Side-chain changes in a minibinder for phosphoribosylglycinamide formyltransferase 1

The target is phosphoribosylglycinamide formyltransferase 1 from Gammaproteobacteria.

Target sequence: MKKIVVLISGHGMNLQALIDACKSSYINAEIVGVFSNKSDAFGLQRAKSAGIFTALFCVATTPTTSTWIAILVMK

Starting binder sequence: MEKILRIVRRFIEHIQRNGIRDEPVTIELDDGTIVTGTPVEEEILSPSGPRSIVVYVFDSPDGDELSIVIDYDPQ

Computed backbone of the complex, before any changes:
Amino acid sequence: MKKIVVLISGHGMNLQALIDACKSSYINAEIVGVFSNKSDAFGLQRAKSAGIFTALFCVATTPTTSTWIAILVMK
Amino acid sequence: MEKILRIVRRFIEHIQRNGIRDEPVTIELDDGTIVTGTPVEEEILSPSGPRSIVVYVFDSPDGDELSIVIDYDPQ
């Protein structure tokens, strides 16, 4: 069984295609999480309607060179 | 799920720092484990026809394959 994570920023068109394919058993995979950098991304609603774990991530860049990611779990 | 979240966090940090380049991504986890994600082009069926997506395929230490799909809007 393959496990899939989807990173989205907006409409989630490819996410929806994957959701449909998994539900119809066209692909033998499970979407285990959907992560968005935007809280208003419609793709989050697509994931929630399908019962898939969702979370936001926040990108921070320090003034020098470092980038780090905060993940906020949304219920 | 915890190991998946660790991989996802490091992957997001990588693409934010380096961009999405259709190149293998190597990630070192906090415990020293090294995982490599290889980009693969896949097609999935949708009501409007086949969709082409790029998937980063990671070998999981737990024996399950993990795929990360990037579904960002063009803007």

All structures and binding effects described here are computed, and none is measured.

1. The binder changes E13→F and L66→Y are together predicted to be a large loss for binding. In the parent, here the starting design, E13 on the binder's helix touches target I69, and L66 on its fourth strand lies against target K3. The candidate has no reliable placement on the target. The aromatic rings may be hard to accommodate, but neither can be singled out.

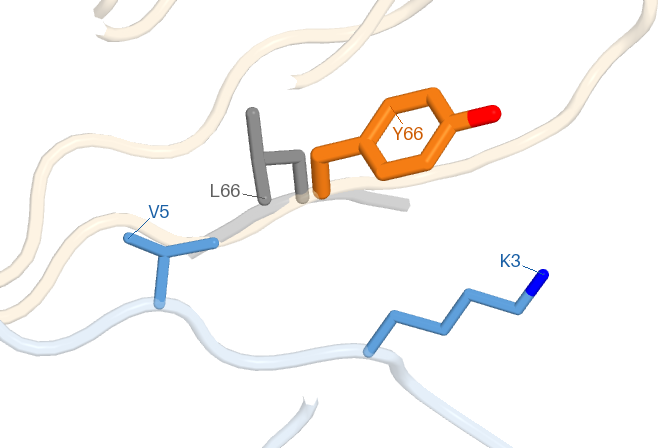
L66→Y beside target K3 and V5, with the old side chain in gray, the new one in orange and target residues in blue. These views use one predicted model apiece and draw its polar contacts as dashes; the description keeps to bonds found in a majority of the models.

2. If F11→Y is applied to the binder, predicted binding goes down. Either ring at this helix position rests against target L7, but binder I12 loses target I69, while binder I4 and I70 pick up target V32 and L7. The added hydroxyl may be poorly suited to these nonpolar surroundings.

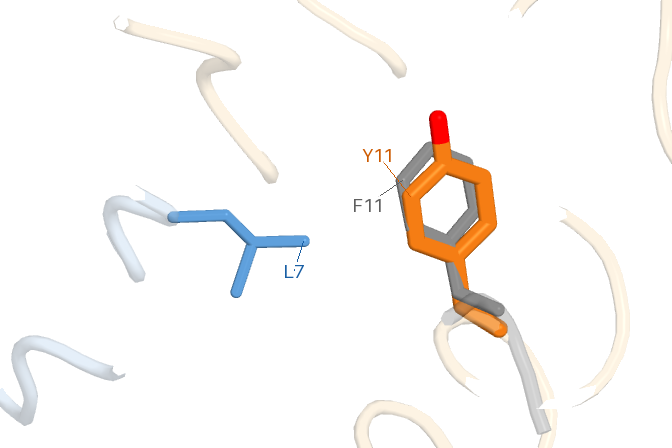
F11→Y beside target L7.

3. Given E65→Q and D73→H, the binder is expected to bind the target much worse. Q65 keeps the fourth strand's backbone hydrogen bond to target K3, although neighboring L66 loses that residue. In the binder's terminal loop, D73 fits against target G10 and H11 and hydrogen-bonds to the backbone and side chain of H11. H73 retains only the backbone bond to target S9. Lost loop contacts are a plausible cause, though the changes are not separated.

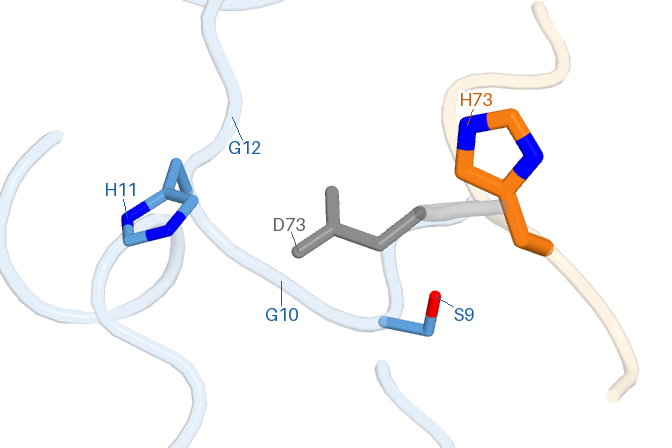
D73→H with target S9, G10, H11 and G12.

4. In the model, V8→E with Q16→L is a major loss for binding. Both lie on the binder's helix. V8 sits against target V5 and F35, and Q16 against target V59. The candidate shifts, bringing E8 to target W68 and L16 to target N37, while binder L5, F11 and I12 lose hydrophobic contacts. A charge on this nonpolar face could displace the helix, but L16 may also contribute.

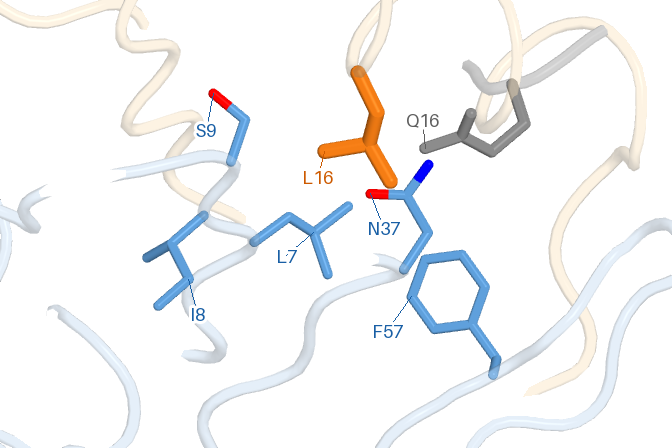
Q16→L near target L7, S9, N37 and F57, with the parent laid onto the candidate's pose.

5. With R9→G applied, computed binding falls. R9 extends from the binder's helix across target I69 and I71. Glycine makes no lasting contact, and binder E13 also loses target I69. The arginine's long aliphatic stem probably helps cover these isoleucines, and glycine may also destabilize the helix.

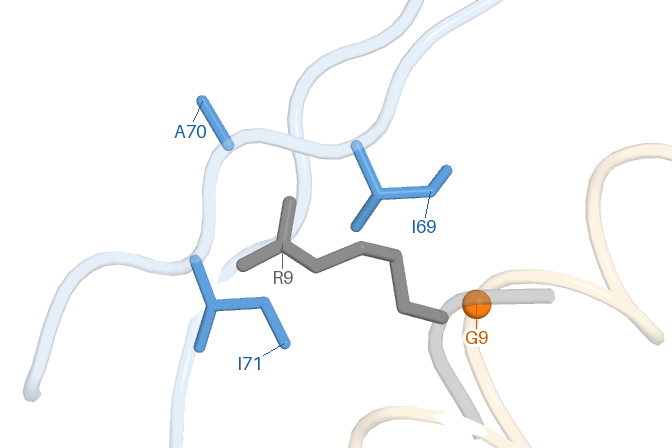
R9→G with target I69, A70 and I71.

6. A binder carrying Y72→G is predicted to bind worse. Y72, in the terminal loop, lies over target L7, I8 and S9, whereas glycine only grazes S9. Binder I12 loses target I69, and D73 loses its contact with target G10 and its bond to the H11 backbone. The ring appears both to cover the end of the target strand and to position its neighbor.

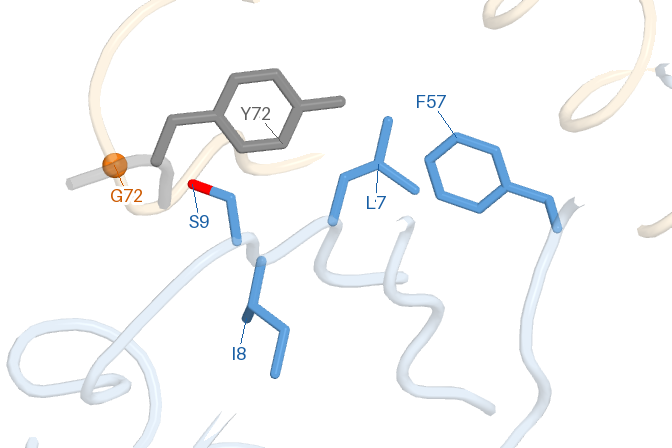
Y72→G with target L7, I8, S9 and F57.

7. The pair E65→Q and D71→E is a predicted loss for binding. Q65 again preserves the backbone bond to target K3. D71, on the fourth strand, hydrogen-bonds to the backbone of target M13, N14 and L15, where a helix begins and exposed amide groups typically welcome a carboxylate. E71 keeps these bonds and adds one to target G12, but loses the bond to the N14 side chain. The pose shifts, separating binder I12 and E13 from target I69, and binder L45 from target Y26. The longer side chain may push the binder aside, although Q65 cannot be excluded.

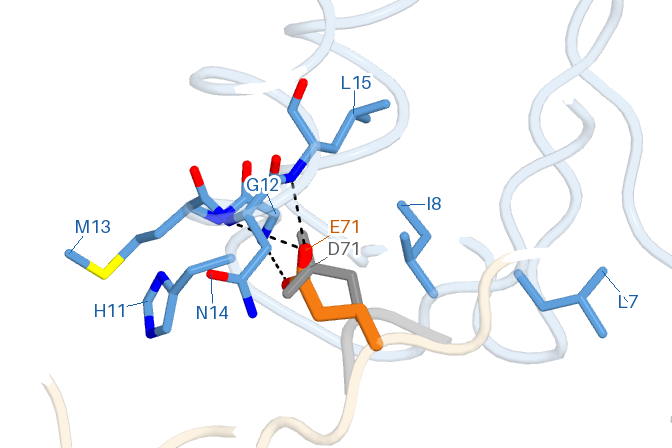
D71→E with target L7, I8 and H11 through L15.

8. If D71→Y is applied, predicted binding drops sharply. The model cannot place the candidate with any certainty, so its contacts are unknown. Tyrosine lacks the aspartate's charge and is probably too bulky for the site beside target G12 and N14. Together with the glutamate candidate, this suggests a need for a short acidic side chain.

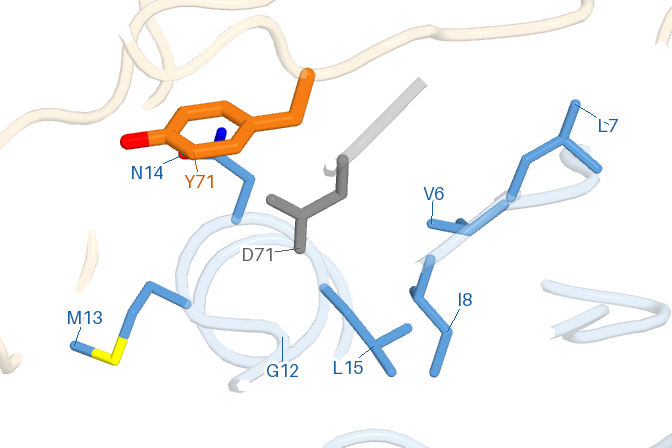
D71→Y near target L7 and G12 through L15, with the candidate laid onto the parent's pose.

9. Given D73→P, the binder is expected to bind far worse. Proline only brushes target S9, and the aspartate's interactions with target S9, G10 and H11 disappear. Binder Q16 and R51 also lose target V59 and M13, while binder L5 gains target V73. Proline lacks both a carboxylate and a backbone NH. As with histidine, the result suggests that aspartate's bonds to the target loop matter.

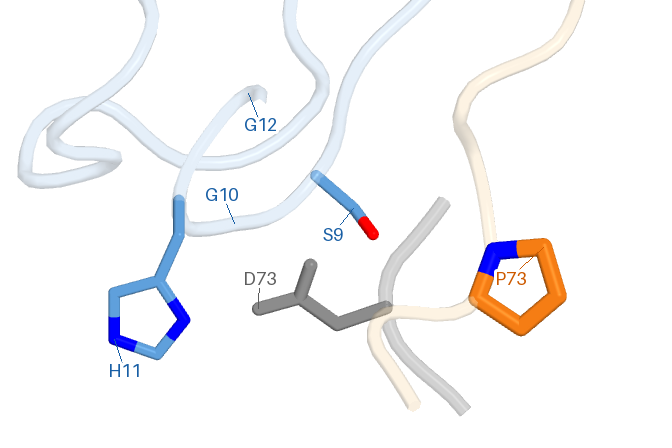
D73→P with target S9, G10, H11 and G12.

10. By the calculation, R17→T with Y72→R is a loss for binding. R17, on the binder's helix, has only a marginal contact with target T67, and threonine has no persistent one. R72, like glycine, gives up target L7 and I8 and just reaches S9. Binder E13, Q16 and L66 also lose contacts. This is consistent with position 72 needing a ring rather than mere length, though T17 may share responsibility.

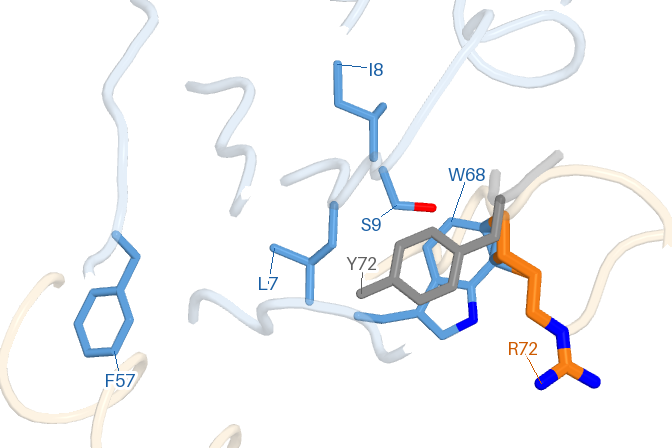
Y72→R with target L7, I8, S9, F57 and W68.

11. When Q16→K and I20→F are applied, modelled binding goes down. Position 16 on the binder's helix exchanges target V59 for W68, and binder E13 loses target I69. Loop position 20 has no consistent target contact as either residue. The altered helix contacts may matter, but an effect of F20 on the binder's own fold is also possible.

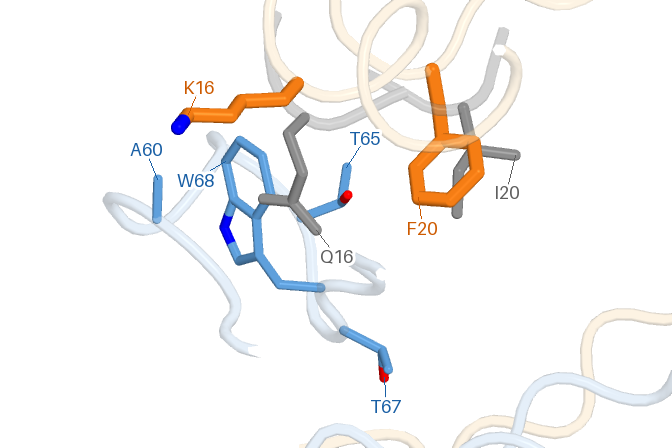
Q16→K and I20→F near target A60, T65, T67 and W68, with the parent laid onto the candidate's pose.

12. With D71→P, the binder is predicted to bind much worse. No dependable complex emerges. D71 pairs through its backbone with target L7 and also engages the start of the target helix. Proline tends to disrupt strand pairing and has no side-chain acceptor, so it probably compromises both roles.

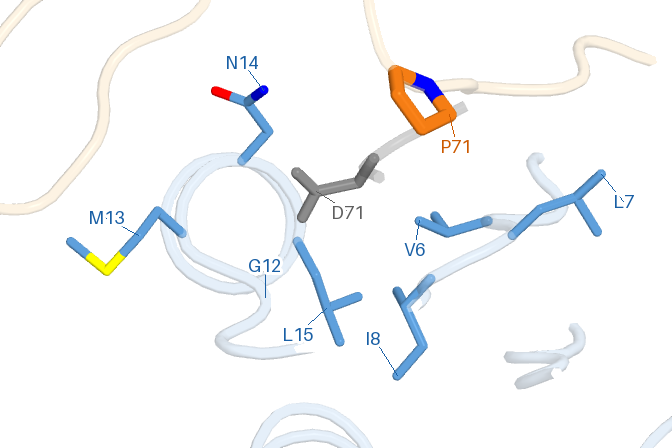
D71→P near target L7 and G12 through L15, with the candidate laid onto the parent's pose.

13. V55→F is a predicted gain for binding. V55, on the binder's third strand, makes no stable contact with the target, whereas phenylalanine reaches target I4 and L18. The ring likely fills a hydrophobic gap between the target's strand and helix. Binder R51 adds close contact with target N14, while binder I44 loses target L18 and D71 loses its bond to the N14 side chain, so that bond appears dispensable. This candidate becomes the parent.

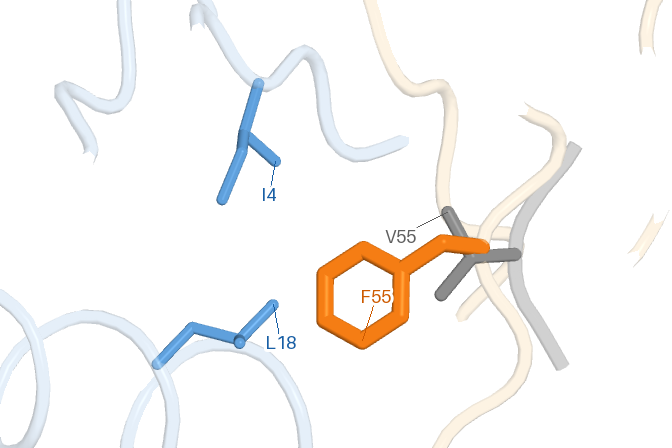
V55→F with target I4 and L18.

14. If V69→G is applied to the new parent, predicted binding falls steeply. Glycine keeps the fourth strand's backbone bonds to target V5 and L7 but loses the valine's contacts with target V6 and L18. Binder D64 loses its salt bridge to target K3, and scattered new contacts do not compensate. Strand pairing alone seems insufficient, and glycine probably leaves a cavity and loosens the strand.

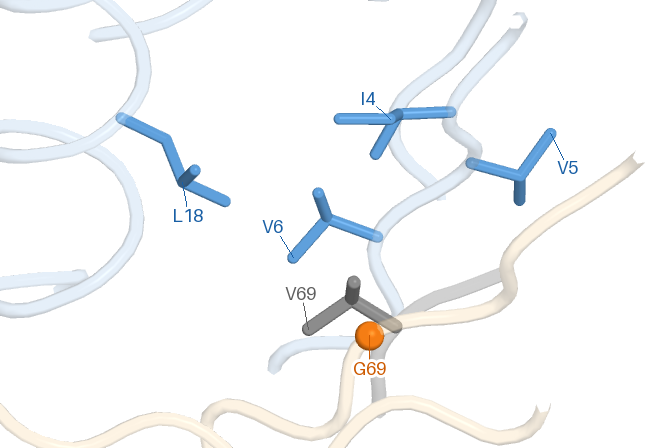
V69→G with target I4, V5, V6 and L18.

15. Given S67→D, the binder is expected to bind worse. This fourth-strand position keeps its backbone bonds to target K3 and V5, and both D67 and binder E65 form salt bridges with target K2. However, binder F55 loses target L18, which binder I44 regains, and R51 loses its close contact with target N14. Exposed salt bridges often contribute little, and aspartate is a poor strand former, which may explain the result.

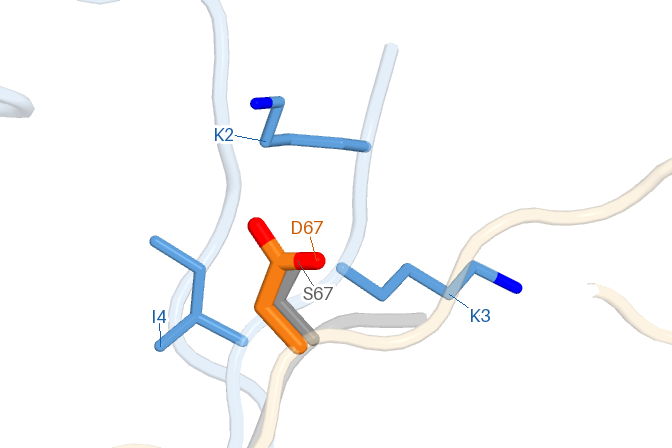
S67→D with target K2, K3 and I4.

16. Combining S67→D with Y72→G is a computed loss for binding. D67 again forms a salt bridge with target K2, while G72 gives up target L7 and I8. Binder D64 loses its salt bridge to target K3, and E13 loses target I69. Each change is also unfavorable alone, Y72→G in the earlier parent, so both probably contribute.

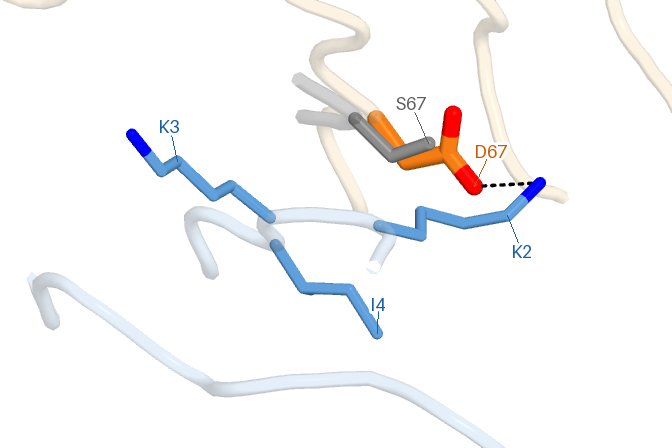
S67→D in the paired candidate, with target K2, K3 and I4.

17. With I53→S applied, predicted binding declines. I53, on the third strand, lies against N14 and L18 of the target helix. Serine replaces these contacts with a hydrogen bond to N14. Binder V69 also loses target V6, although I44 regains target L18. The new polar bond apparently does not make up for the lost hydrophobic bulk.

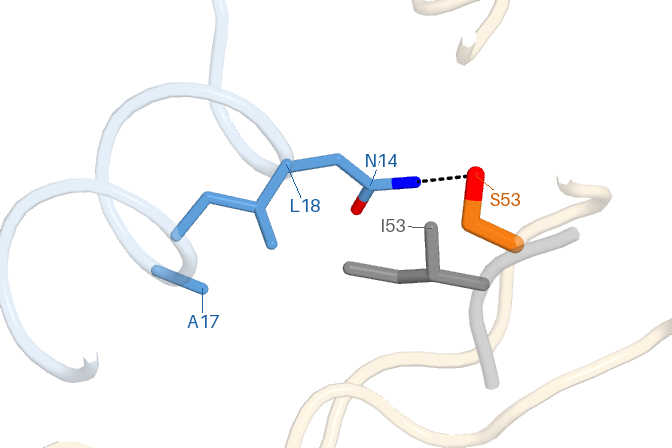
I53→S with target N14, A17 and L18.

18. Given L5→M and L45→P, the binder is predicted to bind better. On the binder's helix, M5 keeps the leucine's contact with target F35 and also reaches target L72. On the second strand, P45 touches target Y26 as leucine does. Binder R51 loses its close contact with target N14. Methionine's flexible reach may help, as may proline's rigidity, but their effects are not separated. Both changes are retained.

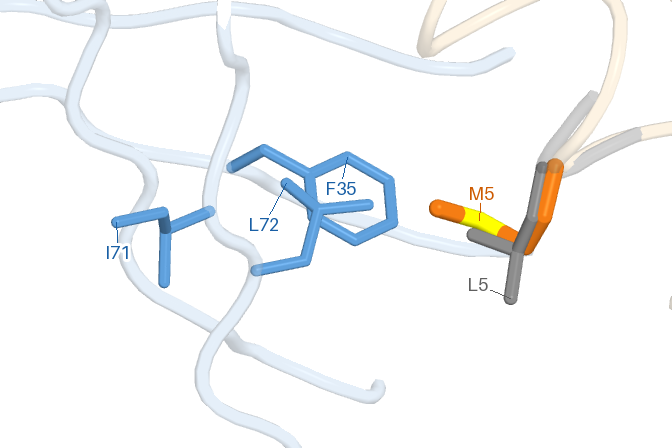
L5→M with target F35, I71 and L72.

Candidate 18 is the best design overall. It carries L5→M, L45→P and V55→F, has a confidently modelled interface, and is predicted to bind far better than the starting design.

Final binder sequence: MEKIMRIVRRFIEHIQRNGIRDEPVTIELDDGTIVTGTPVEEEIPSPSGPRSIVFYVFDSPDGDELSIVIDYDPQ

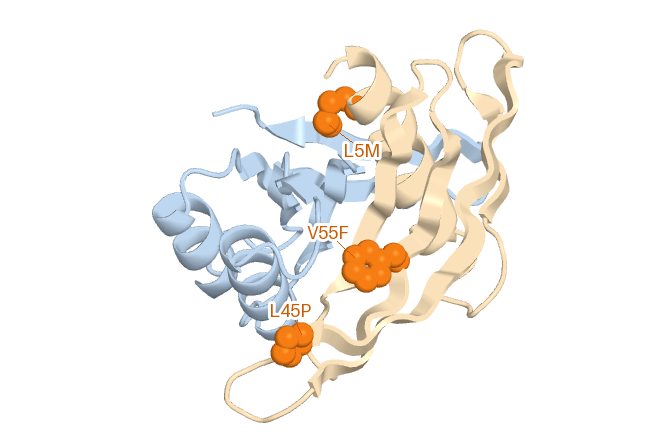
The final complex, with the target in pale blue, the binder in pale orange and the side chains that differ from the start as orange spheres.

The predictions favor a binder whose fourth strand pairs with target K3 through S9, with hydrophobic side chains on either side. Binder V69, I53 and F55 cover target V6 and L18, with an aromatic ring preferred over valine at 55. On the binder's helix, nonpolar M5, V8, F11 and I12 meet target V5, L7, F35, F57 and L72, and methionine at 5 is supported only together with proline at 45. Arginine at 9 is preferred over glycine, although it is not among the final interface contacts.

At the target's S9 to L15 segment, the predictions favor a short acid at binder 71 for the start of the helix, an aromatic ring at 72 over target L7 and I8, and another short acid at 73 for target H11. They disfavor glycine at 9, 69 or 72, proline at 71 or 73, tyrosine at 11 or 71, and added polar interactions that cost hydrophobic contact, as with serine at 53 or aspartate at 67.